# Shaping a minibinder for a phytoene synthase

The target is all-trans-phytoene synthase from Chloroflexota, possibly a single domain of it: MYVTGFSGPEAIPYAVKLGVALQLTNILRDVGEDWAMGRLYLPLEELVDFGITESAIAEGNVDARWRAFMRFQIERVRRLYQESLPGIALLHRDGRLGIAAAAELYGAILNDLEAHGMDNLTRRSHLSAGDKLRLLPGIWRRAMFTGY

The starting binder, 84 residues long, is: QEKEELRVAVKGYSNFLADFVSDVEDEVTDLLTDARDDDDDDDDDDDDDDDDDTIPKAFPVLFAALILEASIEIFLRELEKFLQ

This is the structural model for those sequences.
């Protein structure tokens, strides 16, 4: 579909990888808020593997186990972002900025999470709206000219 | 499996888009509020454009943000077709 933003079907696997990375980023950002609403979207088997209990989540206990679990999750999400980047060149020119911005702005949420001790139980990671908009010129330059 | 991964991906783009639209709206509001609250507008009736050019300097970024919003909506719509 040449009017749609895809240059061809080979972009679809990359688009799916990026979308999954975006959704996982949301899940990691919102653990405390989701828990307050009675929801837990983290992979239960991996929580068990790291020795994390629901009571630790409920108490907001950001300890060494939680930080190790979060490092594992963040590294997996970052690999998905990286693996998705080749798909940007497969998009029509008009769609590249939006997709590049999604990847870089949401990827920066992971940086904020790391900078604040992996506390997504009592805190919600964020970038200010102004900070997000200030990043756009650089994202535009990479998406349109220098590449990924 | 493949459709479930696609549903997760669509939700990810949708969540990003909702956040981004909200951020753009907030930033525009903040810029307009700051331009009005330069500590002196109550005395000066010529509320014209003697401001510090804040809006013109922000305009290219906001314009890029609106284009980004539109391109994500088009992209998301195309991706959703594969869920049918």
């Amino acid at each position: 579909m040449y009017v749609t933003g895809f240059s061809g079907p080979e972009a679809i696997p990359y688009a799916v990888k990026l979308g999954v990375a975006l959704q996982l980023t949301n899940i990691l950002r919102d653990v405390g808020e989701d828990w307050a609403m009675g929801r837990l979207y983290l992979p239960l088997e991996e929580l068990v593997d790291f020795g994390i209990t629901e009571s630790a989540i409920a108490e907001g206990n950001v300890d060494a186990r939680w930080r190790a679990f979060m490092r594992f999750q963040i590294e997996r999400v970052r690999r998905l972002y990286q693996e998705s980047l080749p798909g940007i060149a497969l998009l029509h020119r008009d769609g590249r900025l939006g997709i590049a911005a999604a990847a870089e702005l949401y990827g920066a949420i992971l940086n904020d999470l790391e900078a604040h001790g992996m506390d997504n139980l009592t805190r919600r990671s964020h970038l200010s709206a102004g900070d997000k908009l200030r990043l756009l010129p650089g994202i535009w330059r990479r998406a349109m000219f220098t590449g990924y | 499996q493949e459709k479930e991964e696609l549903r997760v991906a669509v939700k990810g783009y949708s969540n990003f888009l909702a956040d981004f639209v909200s951020d753009v709206e907030d930033e525009v509001t903040d810029l307009l509020t700051d331009a009005r609250d330069d500590d002196d507008d109550d005395d000066d009736d010529d509320d014209d454009d003697d401001d510090d050019d804040t809006i013109p300097k922000a305009f290219p970024v906001l314009f890029a943000a609106l284009i980004l919003e539109a391109s994500i909506e088009i992209f998301l719509r195309e991706l959703e077709k594969f869920l049918q």

The site is mostly helical and hydrophobic, with the target's Arg29 and Lys132 supplying positive charge. Two binder helices lie against it. The structures here are models, and every effect on binding is computed rather than measured. Each round mutates the working design, the best binder so far.

## Round 1

Does leucine in place of the binder's Phe75 bind better or worse?

Neither: predicted binding is about the same. Phe75 touches the target's Phe6, Ala15, Leu91 and Ile99, while the smaller leucine reaches only Phe6 and Ile99. A new hydrogen bond from binder Ser71 to the backbone of target Asp94 may compensate. Phe75 stays.

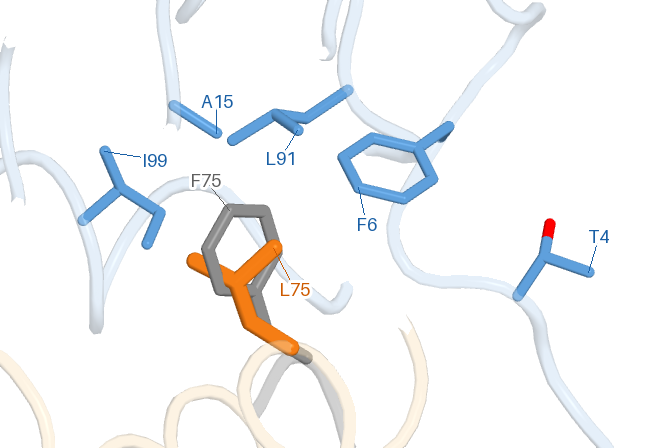
Leucine in place of Phe75 near target Phe6, Ala15, Leu91 and Ile99, with the old side chain gray, the new one orange and target residues blue. Dashes in these pictures mark polar contacts in a single prediction; a bond that most other predictions lack is treated as absent in the text.

## Round 2

Glutamine in place of Tyr13, asparagine in place of Asp19: good idea or bad?

Bad; predicted binding drops sharply, and the model cannot place the variant reliably. Tyr13 lies against the target's Ala15, Leu18, Gly19 and Leu22 and hydrogen-bonds to the Ala15 backbone. Asp19 forms a salt bridge with target Arg29. A ring and a charge vanish together, so their costs cannot be separated. Both original residues stay.

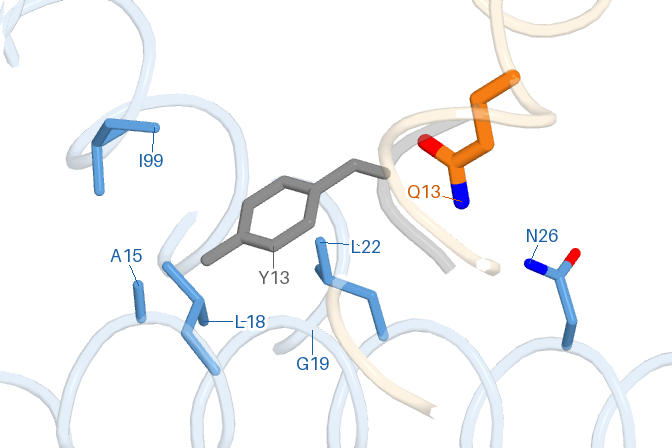
Glutamine in place of Tyr13, laid onto the earlier pose, near target Ala15, Leu18, Gly19 and Leu22.

## Round 3

Would alanine in place of Tyr13 be worth keeping?

No, modelled binding declines steeply, again without a trustworthy pose. This isolates Tyr13: a methyl group can presumably replace neither its broad ring nor its hydrogen-bonding hydroxyl.

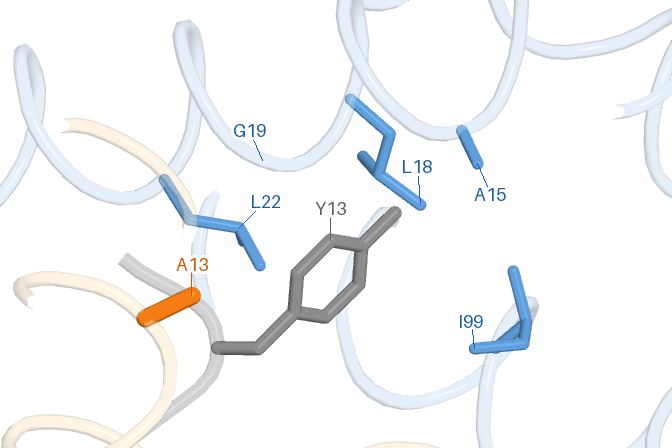
Alanine in place of Tyr13, laid onto the earlier pose, near target Ala15, Leu18 and Leu22.

## Round 4

Suppose proline goes in place of Leu6. Is that an upgrade?

No, a large predicted downgrade, with no dependable pose. Leu6 only grazes target Val16, so lost contact explains little. Proline lacks a backbone NH and probably disrupts the first helix here. Leu6 stays.

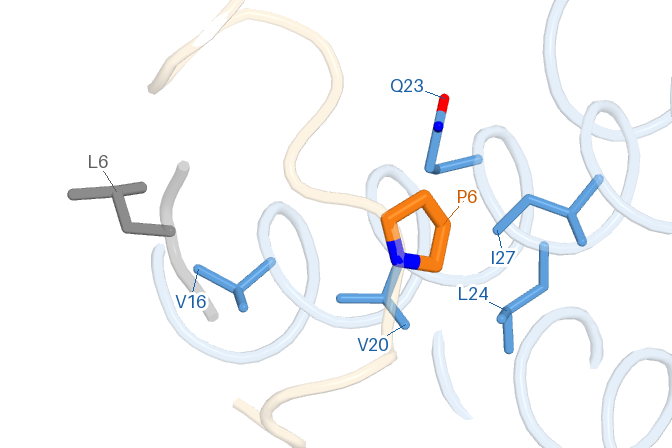
Proline in place of Leu6, laid onto the earlier pose, near target Val16 and Val20.

## Round 5

Would proline in place of Glu5 and arginine in place of Ile74 give a better binder?

Yes, the prediction is a better binder, and both mutations enter the working design. The contacts do not show why. Pro5 brushes the target's Val16 and Val20 as Glu5 did, and Arg74 gives up contact with target Thr4 without finding a steady partner. Proline may be tolerated here because it sits nearer the start of the helix.

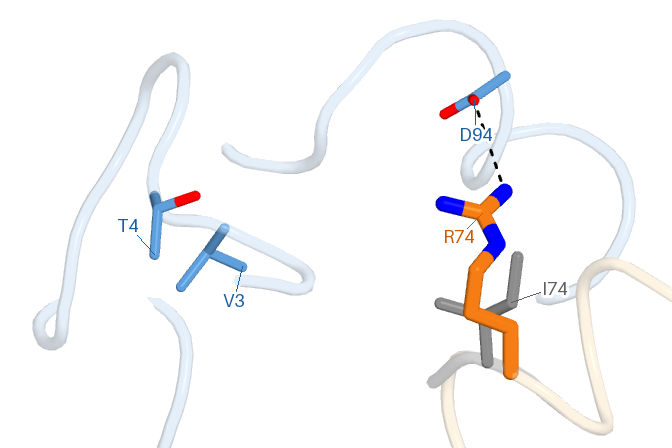
Arginine in place of Ile74 near target Val3, Thr4 and Asp94.

## Round 6

With tryptophan in place of Ile72 and tyrosine in place of Arg74, is binding better or worse?

Far worse in the prediction, and the pose becomes uncertain. Ile72 rests on target Gly98, where tryptophan may be too bulky, though Tyr74 could also be responsible. Neither is kept.

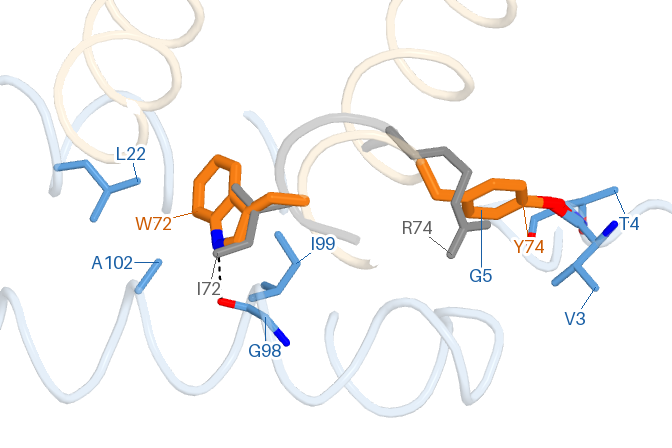
Tryptophan in place of Ile72 and tyrosine in place of Arg74 near target Thr4, Gly98 and Ile99.

## Round 7

Is arginine in place of Glu78 a good idea?

No, expected affinity falls a long way, so Glu78 stays. Glutamate touches target Tyr2, whereas arginine merely skims the target's Ser7 and His92. The binder's Asp23 and Glu27 also lose contact with the target's Ala129 and Leu133, respectively. These changes do not clearly account for so large a drop.

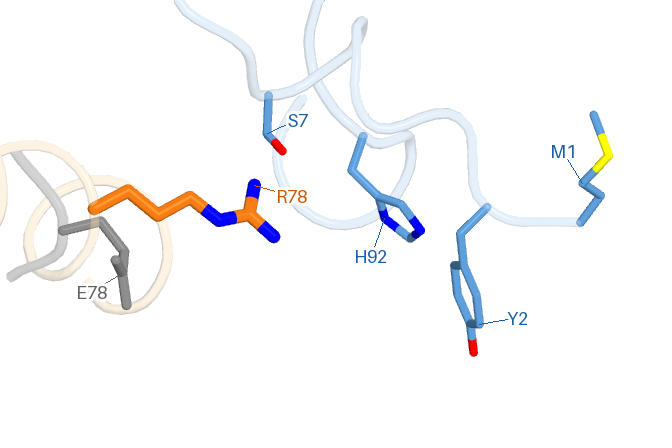
Arginine in place of Glu78 near target Tyr2, Ser7 and His92.

## Round 8

Would tyrosine in place of Phe20 and leucine in place of Glu78 be worth adopting?

No, computed binding declines. Leu78 finds target Phe6, but Tyr20 largely loses phenylalanine's hold on target Leu105. A hydroxyl may suit that nonpolar spot poorly, although the two effects are entangled.

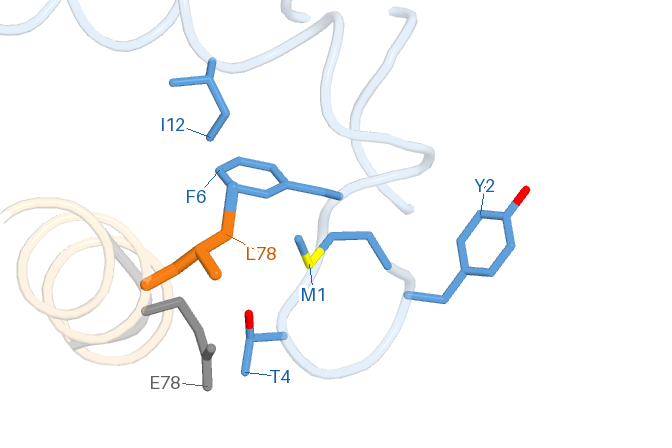
Leucine in place of Glu78 near target Tyr2, Thr4 and Phe6.

## Round 9

Suppose leucine goes in place of Val61 and tyrosine in place of Phe82. Is that an upgrade?

Yes, a predicted upgrade, and both are carried forward. Valine touches only target Leu133, while the longer leucine also reaches Ala129 and Lys132. Tyr82 keeps the contact with target Ile12, and binder Phe20 gains one with target Lys132. Fuller packing plausibly helps, but neither mutation is tested alone.

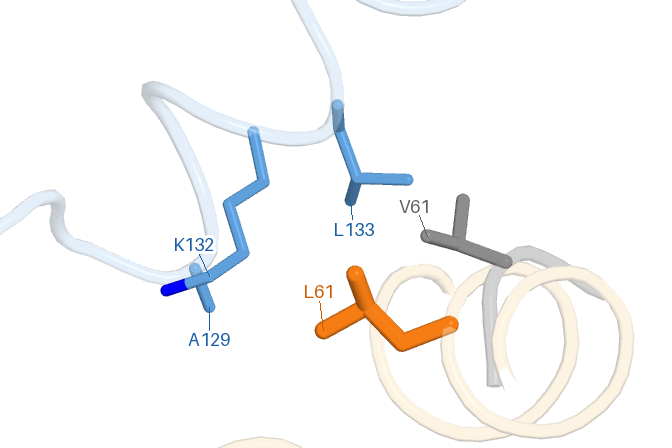
Leucine in place of Val61, with the old binder laid onto the new pose, near target Ala129, Lys132 and Leu133.

## Round 10

Would histidine in place of Phe20 give a better binder?

No, a much worse one in the model. Phe20 lies against the target's Leu105 and Lys132, while histidine holds no lasting contact. Together with the tyrosine variant, this suggests a preference for a wholly nonpolar ring. Phe20 stays.

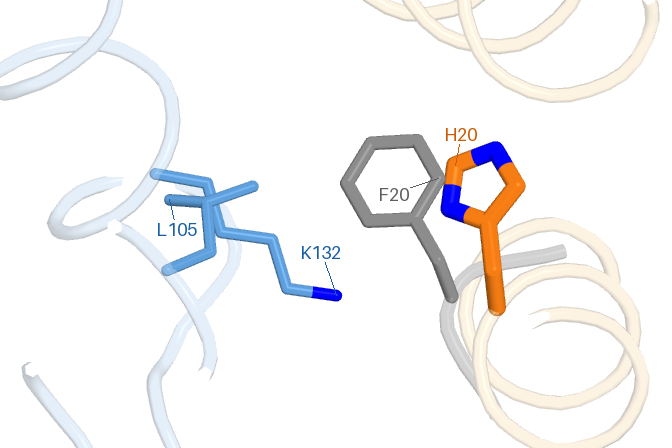
Histidine in place of Phe20 near target Leu105 and Lys132.

## Round 11

Does aspartate in place of Glu27 bind better or worse?

Better; predicted binding improves, and Asp27 joins the working design. It keeps the contact with target Ala129 and takes over the salt bridge to target Lys132 from binder Asp23. Binder Ser71 also gains a hydrogen bond to the backbone of target Gly98. The shorter side chain may position its charge more favorably.

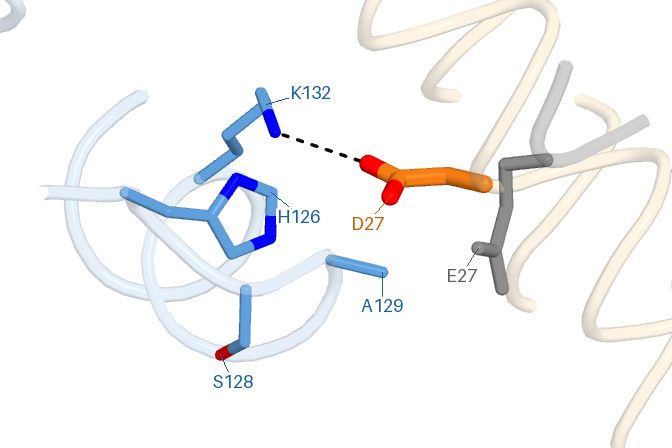
Aspartate in place of Glu27 near target Ala129 and Lys132.

## Round 12

Isoleucine in place of Leu68, arginine in place of Glu78: good idea or bad?

Neither, really; modelled binding holds steady, so neither is kept. Ile68 preserves the contacts with the target's Leu97 and Ala101. Glu78 by now hydrogen-bonds to target Thr4 and touches Phe6. Arginine trades these for the target's Val3 and His92 and a salt bridge with Asp94. Its cost in round 7 therefore seems to depend on the surrounding design.

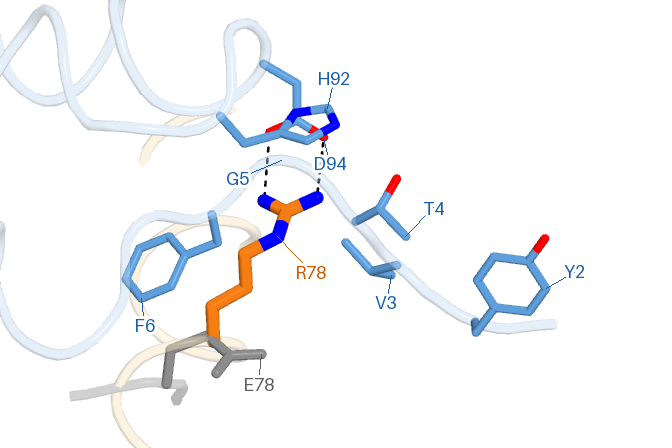
Arginine in place of Glu78 near target Val3, Thr4, His92 and Asp94.

## Round 13

Would valine in place of Ala9 be worth keeping?

No, expected binding declines. Alanine nestles against the target's Val16 and Gly19, while valine retains only Val16. Its branched side chain probably crowds a close approach between helices.

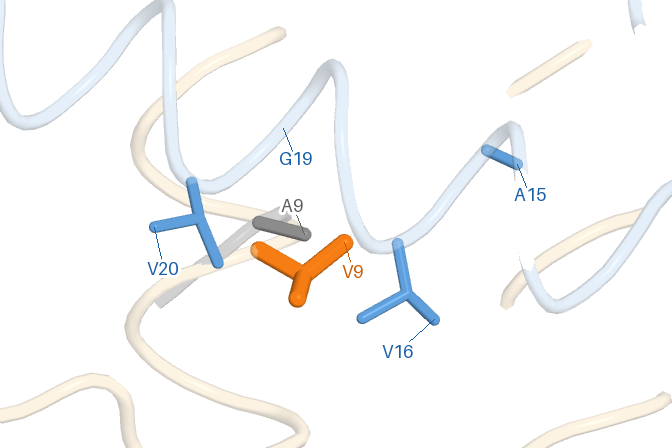
Valine in place of Ala9 near target Val16 and Gly19.

## Round 14

Suppose leucine goes in place of Lys11 and histidine in place of Asn15. Is that an upgrade?

No, the prediction is more of a wash. Leu11 has less contact with target Gln23 than lysine does, but His15 preserves asparagine's hydrogen bond to it. The working design is unchanged.

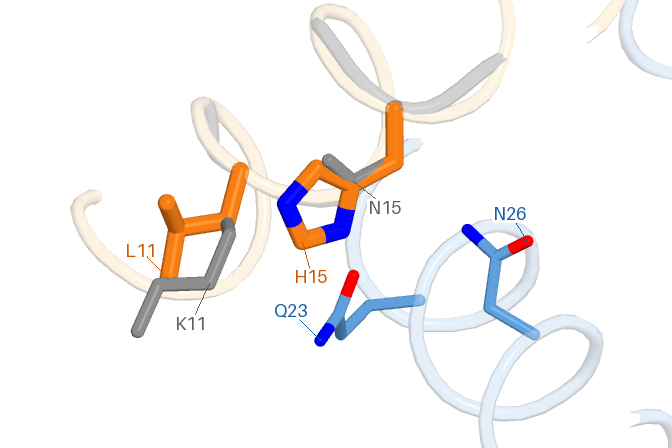
Leucine in place of Lys11 and histidine in place of Asn15 near target Gln23 and Asn26.

## Round 15

Would methionine in place of Ile72 give a better binder?

No, an equivalent one in the model. Flexible methionine keeps the contact with target Gly98 and adds Ile99, to no evident benefit. Ile72 stays.

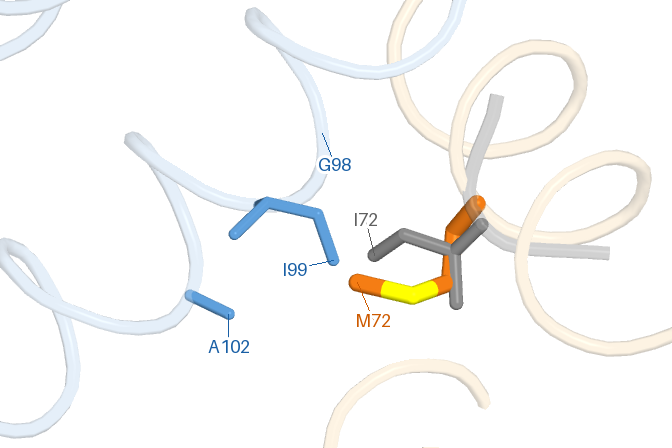
Methionine in place of Ile72 near target Gly98 and Ile99.

## Round 16

With histidine in place of Gly12 and glutamate in place of Asp27, is binding better or worse?

Worse; predicted binding drops, and neither is kept. Glu27 loses the salt bridge to target Lys132, undoing round 11. Gly12 lies close to the target's Gly19, Leu22 and Gln23. Histidine presses on Gln23 and may push the helices apart, since the binder's Val8 and Ala9 lose contacts.

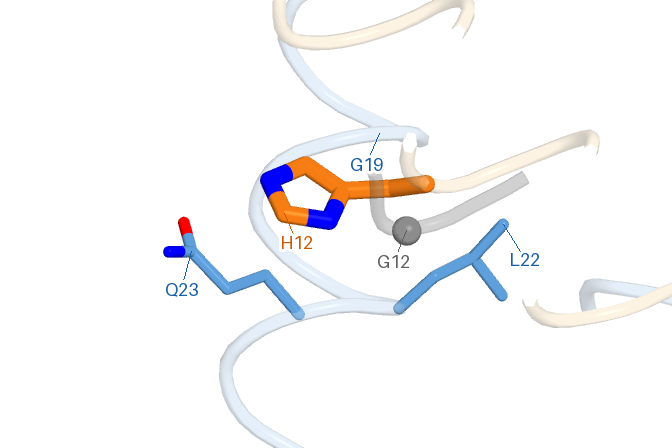
Histidine in place of Gly12 near target Gly19, Leu22 and Gln23.

## What this target wants

The best design comes from round 11 and carries Pro5, Asp27, Leu61, Arg74 and Tyr82. It has a confidently modelled interface and is predicted to bind far better than the start.

Its sequence is: QEKEPLRVAVKGYSNFLADFVSDVEDDVTDLLTDARDDDDDDDDDDDDDDDDDTIPKAFPLLFAALILEASIERFLRELEKYLQ

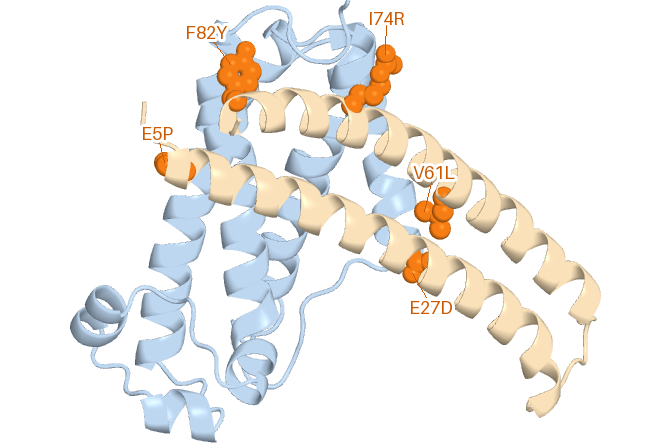
The final complex, with the target pale blue, the binder pale orange and side chains that differ from the start as orange spheres.

On the binder's first helix, the predictions favor Tyr13 against target Leu18 and Leu22, and Phe20 against target Leu105. Phe16 also packs there, though it is never varied. Position 9, and probably 12, should stay small. Acidic residues meet the target's positive charges: Asp27 pairs with Lys132, and Asp19, never tested alone, with Arg29 and Arg124.

On the second helix, the models favor nonpolar side chains at 61, 68, 72 and 75, with some latitude at the last three. Tyr82 covers target Ile12, and no tested replacement improves on Glu78.

The predictions argue against proline at 6, losing the ring at 13, polar rings at 20, extra bulk at 9 and, less certainly, large rings at 12 or 72.